Student: The target is cytochrome c oxidase assembly factor 6 from Saccharomycetaceae: MGLFSFDGGKKESQPPNTRSQRKLCWESRDAFFQCLDKADILDAMDPKNSKSIKSHCKVENEKFEENCAHSWIKYFKEKRVIDFKREQTIKRIEQEAKQRERNQ

The starting antibody Fv is: VH: QVQLVQSGAEVKKPGSSVKVSCKASGYTYDDATLSWVRQAPGQGLEYLGIIFIDEELTNYNEKFKGRVTITADKSTSTAYMELSSLRSEDTAVYYCAREEYSDDEDKENKEVWGQGTMVTVSS VL: DVVMTQSPLSLPVTLGQPASISCRSSQSLVDSNGNNYLYWFQQRPGQSPRRLIYKGSNRASGVPDRFSGSGSGTDFTLKISRVEAEDVGVYYCMQDLYLPLTFGQGTKLEIK

Predicted structure:
């Protein structure tokens, strides 16, 4: 990579802010997260998962990072972890409530 | 039609924060964006940031990154812009603008602006 | 950031005469499908901005047909075929192809 890169002279490219580009970003995110689900990976930002992501989800990760703004990629990866933890908490509460109904 | 009603004028001291609200009245559509734009007295329009309502994603003008926070509350149809560490050059009218995407990409998206909120920063 | 440059910045016009405002961008505003992400806004004295033209050349709903937009890529023009008294105000071009959104400096239209 050299100083001749378009869009600011850095390798960080910014995709256009069009509705179709945003939909492409969302679709690429979903494909990457589905790949992570199949590989049983939660936190895509954890260095411990870096090799596994490269081994199982390289193409999906590259498309996701190509199609979305860099700040949005970080946001989505963080949100995935937060949403998973929240969903696990809800499931535990529901299971505890069902157990209480059975014991009555 | 959607209307945007902003909170009232504010007088603030340097170093403080201001939070401007922008409430949508009427029917709102979730596939929408809300932008904040300001205009210093006698000056042009300047973009602060945008929120993509359904995704709750934001983008900020780098000039203001770290000082601007944009949020939205779907239950009240109200968006907020908070500007911290105020300076005298932040004296401006602050506008919110909402764009709702048409299902038909060939048709015009709906666009509406709030009435503006004057923020004066003086010691 | 995409820099938007308007000319003229001040535009005195005689009632009933045409007016023309130029906007030039530092980068192409056309996408791969040929759409131009260039908009024209009008701000009357004491009012919020109002969109006149979207996607380079399309009149927004409720905008009189004396307003027209043209151009592509980096060079765009707003024309008013016959200026009326209610056209007094400041006109801005804006692009939204790349974030941050950026505006031209504004063109103040006045009646001579």
């Amino acid at each position: 990579m050299g100083l001749f890169s378009f869009d600011g002279g850095k390798k960080e490219s910014q995709p256009p802010n069009t509705r179709s580009q945003r939909k492409l970003c969302w679709e690429s995110r979903d494909a990457f997260f589905q790949c992570l689900d199949k590989a049983d990976i939660l936190d895509a930002m954890d260095p411990k998962n870096s090799k596994s992501i490269k081994s199982h989800c390289k193409v999906e990760n590259e498309k996701f990072e190509e199609n979305c703004a860099h700040s949005w990629i970080k946001y989505f990866k963080e949100k995935r972890v937060i949403d998973f933890k929240r969903e696990q908490t809800i499931k535990r509460i529901e299971q505890e409530a069902k157990q209480r109904e059975r014991n009555q | 039609q959607v209307q945007l009603v902003q909170s009232g004028a504010e007088v603030k001291k340097p170093g403080s924060s201001v939070k401007v609200s922008c409430k949508a009245s009427g029917y709102t559509y979730d596939d929408a964006t809300l932008s904040w734009v300001r205009q210093a007295p006698g000056q042009g329009l300047e973009y602060l940031g945008i929120i993509f309502i359904d995704e709750e994603l934001t983008n900020y003008n780098e000039k203001f990154k770290g000082r601007v926070t944009i949020t939205a509350d779907k239950s009240t149809s109200t968006a907020y812009m908070e500007l911290s560490s105020l300076r005298s050059e932040d004296t401006a009218v602050y506008y919110c603008a909402r764009e709702e995407y048409s299902d038909d990409e060939d048709k015009e998206n709906k666009e509406v602006w709030g009435q503006g909120t004057m923020v004066t920063v003086s010691s | 950031d995409v820099v938007m440059t308007q000319s003229p910045l001040s535009l005195p016009v005689t009632l009933g005469q045409p007016a023309s405002i130029s906007c030039r961008s530092s980068q192409s505003l056309v996408d791969s499908n040929g759409n131009n992400y260039l908009y024209w806004f009008q701000q009357r004295p004491g009012q919020s901005p109002r969109r006149l033209i979207y996607k380079g050349s399309n009149r927004a709903s409720g905008v009189p047909d004396r307003f027209s937009g043209s151009g592509s890529g980096t060079d765009f023009t707003l024309k008013i075929s016959r200026v009326e008294a209610e056209d007094v105000g400041v006109y801005y071009c804006m692009q939204d192809l790349y974030l941050p959104l950026t505006f031209g400096q504004g063109t103040k239209l006045e009646i001579k």

Tutor: Every structure and binding outcome here comes from computation, not measurement.

Student: Numbering sequentially along each chain, with H: for heavy, L: for light and no prefix for the target, round one makes H:Ser102→Tyr and L:Tyr98→Thr. Better binder, worse, or equivalent?

Tutor: A worse binder, by prediction. H:Ser102 has a backbone hydrogen bond with Arg19, whereas the tyrosine finds no lasting contact. L:Tyr98 rests against Pro16, but threonine only grazes Asn17 and Thr18, and the antibody sits differently. Either edit could be responsible, and the start remains the parent sequence.

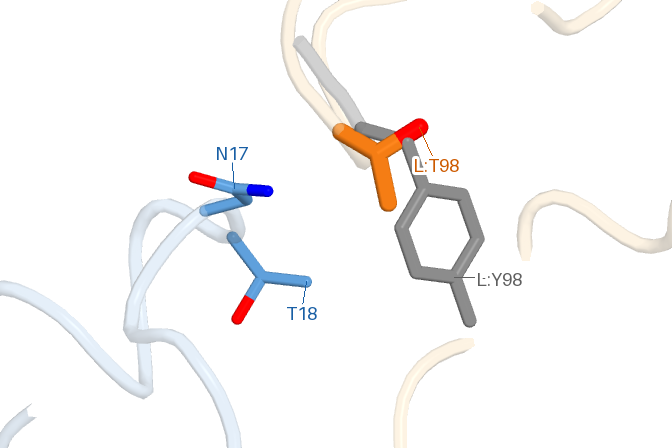
L:Tyr98→Thr near Asn17 and Thr18, with the old binder overlaid on the new pose, the old side chain gray, the new one orange and target residues blue. Only one of the repeated predictions is pictured each time, with dashes for its possible hydrogen bonds; the text counts only contacts that most of the models share.

Student: Would L:Asp96→Ser with L:Leu99→Glu hurt the binder's grip?

Tutor: Yes, predicted binding weakens greatly. In the parent sequence, L:Asp96 has a backbone hydrogen bond with Asn17, while L:Leu99 lies against Asn17 and has a backbone hydrogen bond with Gln14. The variant cannot be placed reliably, so its contacts are unknown and neither edit can be singled out.

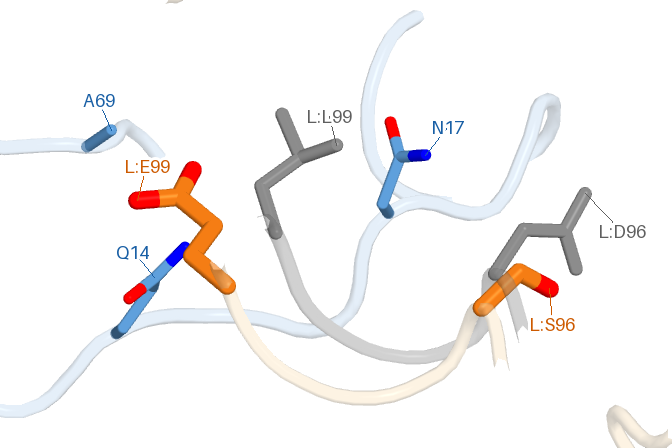
L:Asp96→Ser and L:Leu99→Glu, overlaid on the earlier pose, with Gln14, Asn17 and Ala69.

Student: Is binding increased, decreased or unchanged by H:Glu55→Met?

Tutor: Sharply decreased, in the model. This CDR-H2 glutamate lies against Trp26, forms a salt bridge with Arg29 and has a backbone hydrogen bond with Tyr75. With methionine, no dependable pose emerges. Methionine could still cover an aromatic ring but cannot form a salt bridge, so the lost charge is a likely cause.

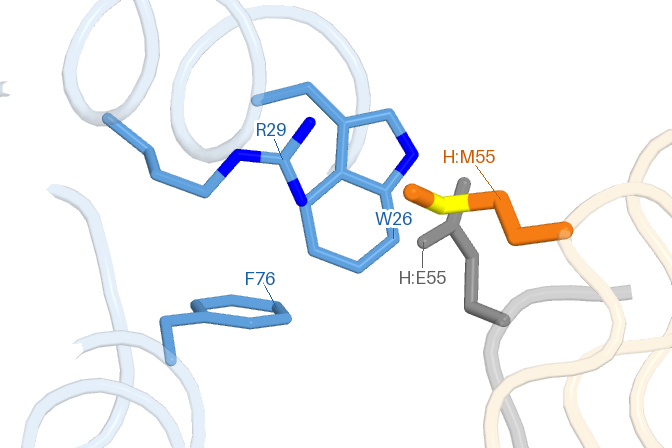
H:Glu55→Met with Trp26, Arg29 and Phe76.

Student: How does H:Asp31→Trp fare against the parent sequence?

Tutor: It is predicted to fare far worse. The aspartate, in CDR-H1, forms a salt bridge with Arg19, and the tryptophan variant has no trustworthy placement. Losing the negative charge, adding a bulky ring, or both may explain that.

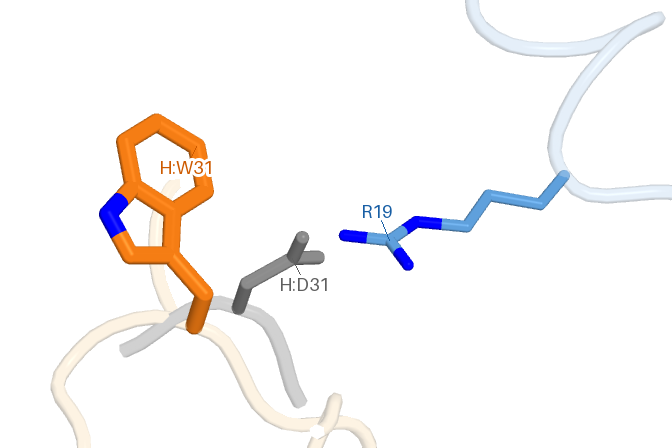
H:Asp31→Trp, overlaid on the earlier pose, beside Arg19.

Student: Summarise what H:Leu57→Pro does to binding.

Tutor: Enhanced binding is predicted, and this becomes the parent sequence. Leucine and proline both nestle against Trp26, Trp72, Tyr75 and Phe76, an aromatic cluster on the target's helices, and H:Glu55 now also presses against Phe76. Proline's compact ring may fit the cluster more closely, or its restricted backbone may steady CDR-H2.

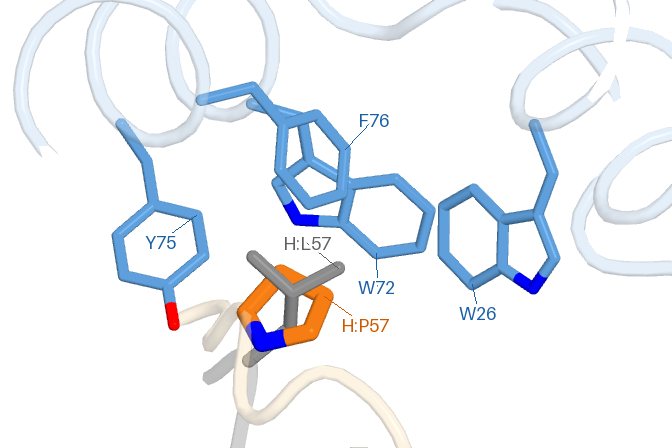
H:Leu57→Pro among Trp26, Trp72, Tyr75 and Phe76.

Student: Evaluate H:Glu56→Gly with H:Ser102→Gln: better, worse, or equivalent?

Tutor: A better binder, as computed, and both edits carry forward. Position H:56 only brushes Tyr75 before and after, and glutamine at H:102 keeps the backbone hydrogen bond with Arg19. These contacts explain neither the gain nor which edit supplies it.

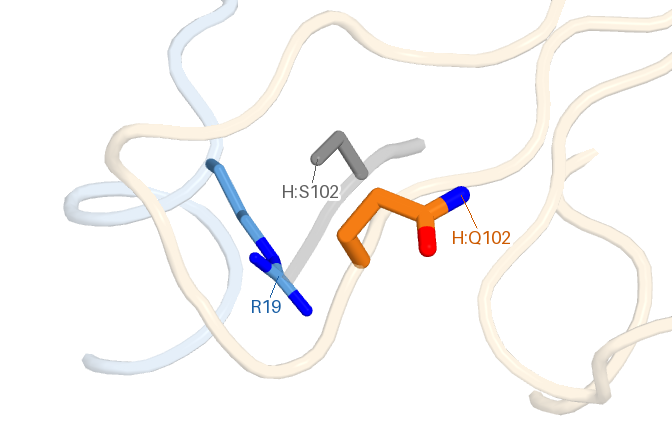
H:Ser102→Gln beside Arg19.

Student: Would H:Thr33→Asp loosen the hold on the target?

Tutor: No, it is expected to improve it, and the edit joins the parent sequence. Neither residue at this CDR-H1 position touches the target consistently. An added negative charge might complement a site bearing Arg19, Arg22 and Arg29 from a distance, but that is conjecture.

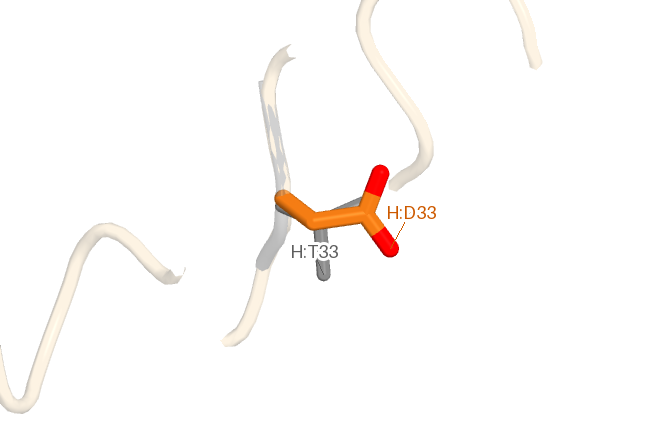
H:Thr33→Asp, with no target residue near enough to draw.

Student: Classify the effect of L:Asp31→Leu on binding.

Tutor: Greatly decreased, by prediction. This CDR-L1 aspartate only skims Thr18. The leucine instead meets Val81, and the antibody shifts. A hydrophobic side chain here may draw the loop toward another patch, so a new contact need not be a gain.

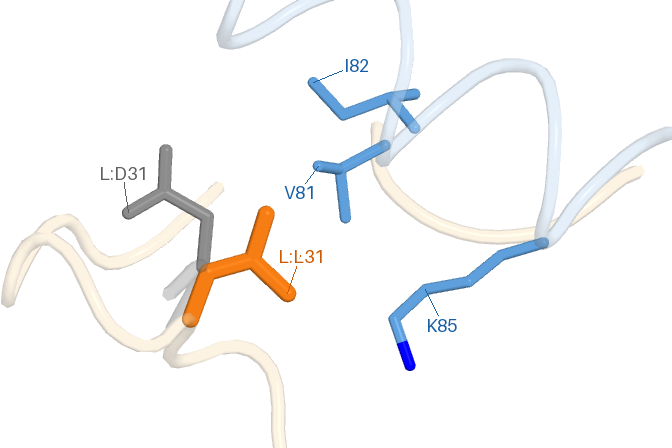
L:Asp31→Leu with Val81, Ile82 and Lys85, the old binder overlaid on the new pose.

Student: How does H:Pro57→Phe with L:Asp96→Tyr compare with the parent sequence?

Tutor: It fares far worse in the model. The proline sits against the aromatic cluster and the aspartate has its backbone hydrogen bond with Asn17, but the variant yields no credible pose. Both replacements are much larger, so crowding is plausible at either site.

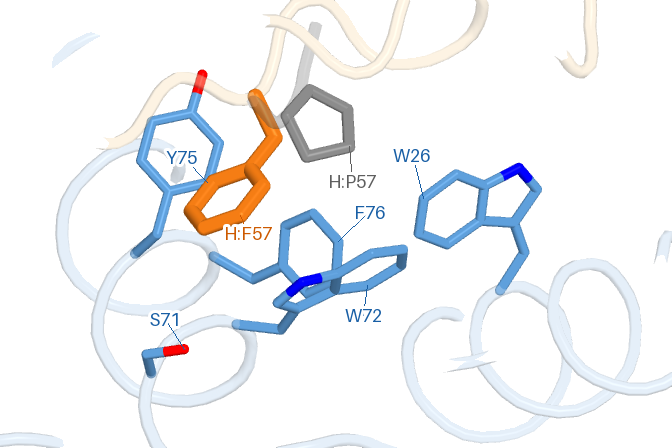
H:Pro57→Phe with Trp26, Ser71, Trp72, Tyr75 and Phe76.

Student: What is the consequence of H:Gly56→Ser with H:Tyr101→Asp?

Tutor: Much reduced predicted binding. Serine, like glycine, hardly reaches Tyr75. In CDR-H3, H:Tyr101 lies against Arg19 and hydrogen-bonds to Arg22. Aspartate stays against Arg19 and forms salt bridges with both arginines, yet Arg19 loses its salt bridge with H:Asp31 and its backbone hydrogen bond with H:Gln102. The new acid may compete with those partners, although a cost from replacing the flexible glycine cannot be excluded.

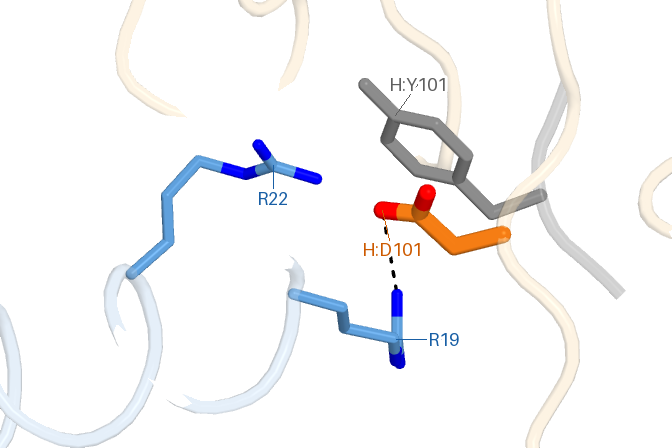
H:Tyr101→Asp with Arg19 and Arg22.

Student: Does L:Tyr98→Leu give a better, worse or equivalent binder?

Tutor: About equivalent, as modelled, so the parent sequence keeps tyrosine. The ring's packing against Pro16 gives way to glancing contacts with Gln14, Pro15, Pro16 and Asn17. That suggests the ring is dispensable, though it does not settle whether threonine causes the loss in round one.

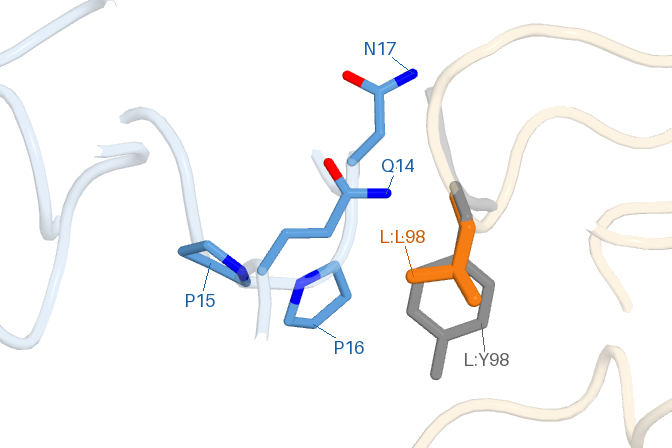
L:Tyr98→Leu along Gln14, Pro15, Pro16 and Asn17.

Student: Would L:Leu99→Gly hurt the grip?

Tutor: Yes, it is predicted to weaken binding severely. Leucine leans on Asn17, whereas glycine makes only faint contact with Gln14, Pro15 and Asn17, and the pose moves. The side chain probably helps seat CDR-L3 against this target loop.

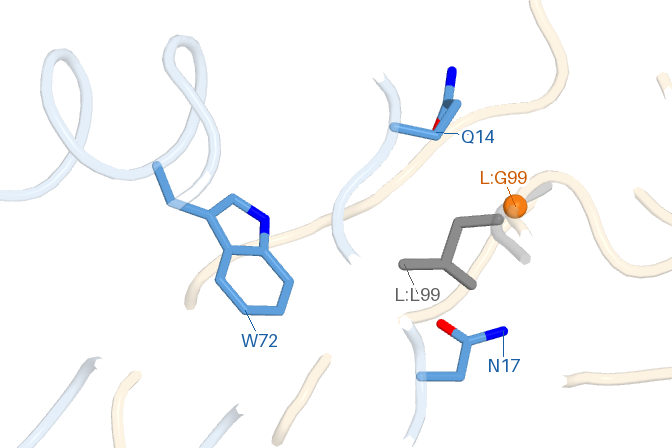
L:Leu99→Gly with Gln14, Asn17 and Trp72.

Student: And with L:Leu99→Val, is binding increased, decreased or unchanged?

Tutor: Computed binding is again greatly decreased. Valine still rests against Asn17, but the antibody shifts. Being hydrophobic is apparently not enough: valine is shorter and branches closer to the backbone, so leucine's reach and shape may be what matters.

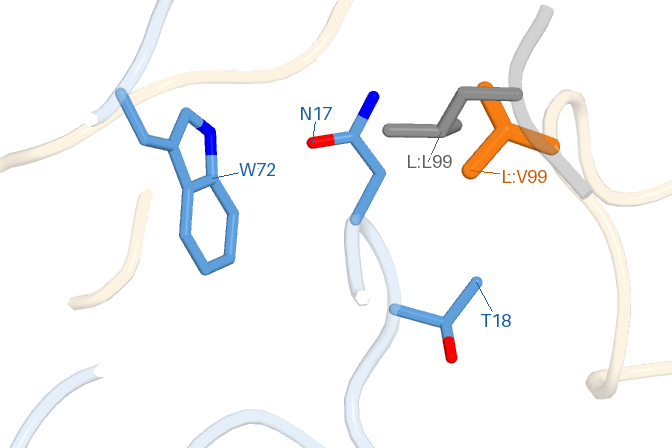
L:Leu99→Val with Asn17, Thr18 and Trp72.

Student: How does H:Asp31→Glu with H:Glu105→Asp fare?

Tutor: About equally, by prediction, and neither edit is kept. Glutamate at H:31 preserves the salt bridge with Arg19. H:Glu105 scarcely meets that arginine, while aspartate there packs against it and adds a salt bridge. Arg19 may already have enough partners, or the edits may offset each other.

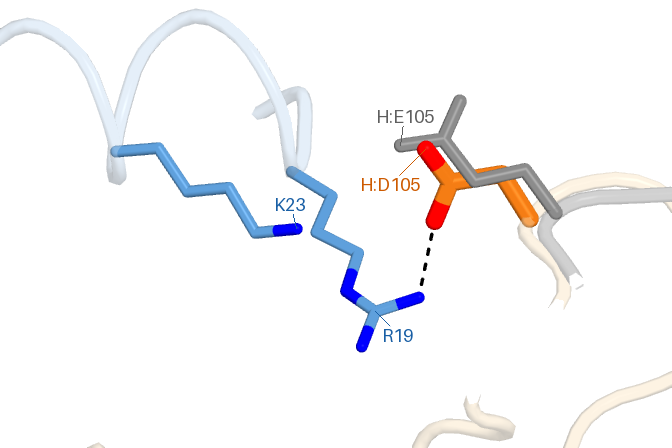
H:Glu105→Asp with Arg19 and Lys23.

Student: Sum up the effect of L:Leu101→Ile.

Tutor: Essentially unaltered binding is expected, and the parent sequence stands. Leucine just brushes Asn17, and isoleucine has no persistent contact, so there seems to be little to lose in this swap.

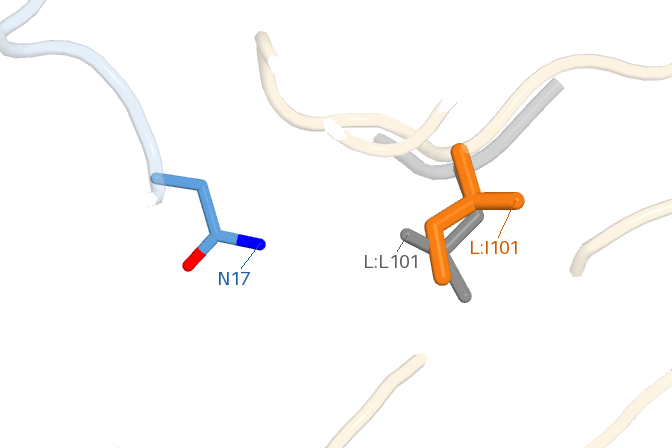
L:Leu101→Ile near Asn17.

Student: Which design ranks highest overall?

Tutor: The one from round seven, carrying H:Thr33→Asp, H:Glu56→Gly, H:Leu57→Pro and H:Ser102→Gln. It is predicted to bind far better than the start, with a confidently modelled interface. Its sequence is: VH: QVQLVQSGAEVKKPGSSVKVSCKASGYTYDDADLSWVRQAPGQGLEYLGIIFIDEGPTNYNEKFKGRVTITADKSTSTAYMELSSLRSEDTAVYYCAREEYQDDEDKENKEVWGQGTMVTVSS VL: DVVMTQSPLSLPVTLGQPASISCRSSQSLVDSNGNNYLYWFQQRPGQSPRRLIYKGSNRASGVPDRFSGSGSGTDFTLKISRVEAEDVGVYYCMQDLYLPLTFGQGTKLEIK

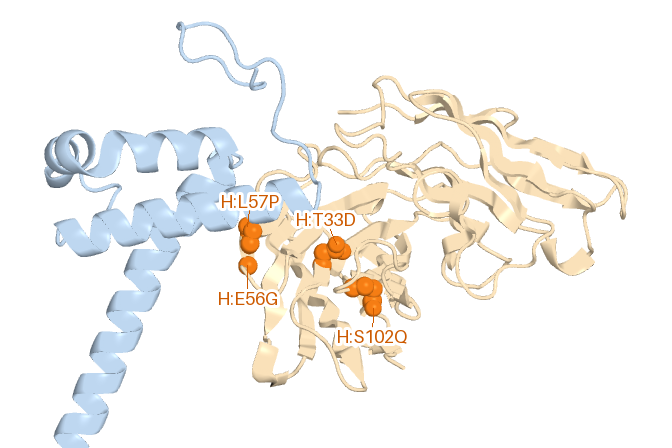
The whole final complex, with the target pale blue, the binder pale orange and side chains that differ from the start as orange spheres.

Student: What does this target want from a binder?

Tutor: At its arginines, the predictions favor an acid at H:31 facing Arg19, glutamate at H:55 facing Arg29, and probably tyrosine at H:101 beside Arg19 and Arg22. At the aromatic cluster, they favor compact proline at H:57, while the unvaried H:Phe52 and H:Thr58 also engage Trp72. Aspartate at H:33 helps without steady contact, and glycine at H:56 with glutamine at H:102 helps as a pair.

Along the target's Pro16 to Thr18 loop, L:Tyr37 and the stretch from L:Asp96 to L:Leu99 carry the interface. Leucine is preferred at L:99, while L:98 accepts tyrosine or leucine.

The predictions argue against shortening L:Leu99, or putting hydrophobic residues in place of the acids at H:31, H:55 and L:31. Replacing L:Asp96, enlarging H:Pro57 and placing an acid at H:101 also look risky, though those edits appear only alongside others. An extra salt bridge is no assurance of a gain, especially when existing bonds are lost with it.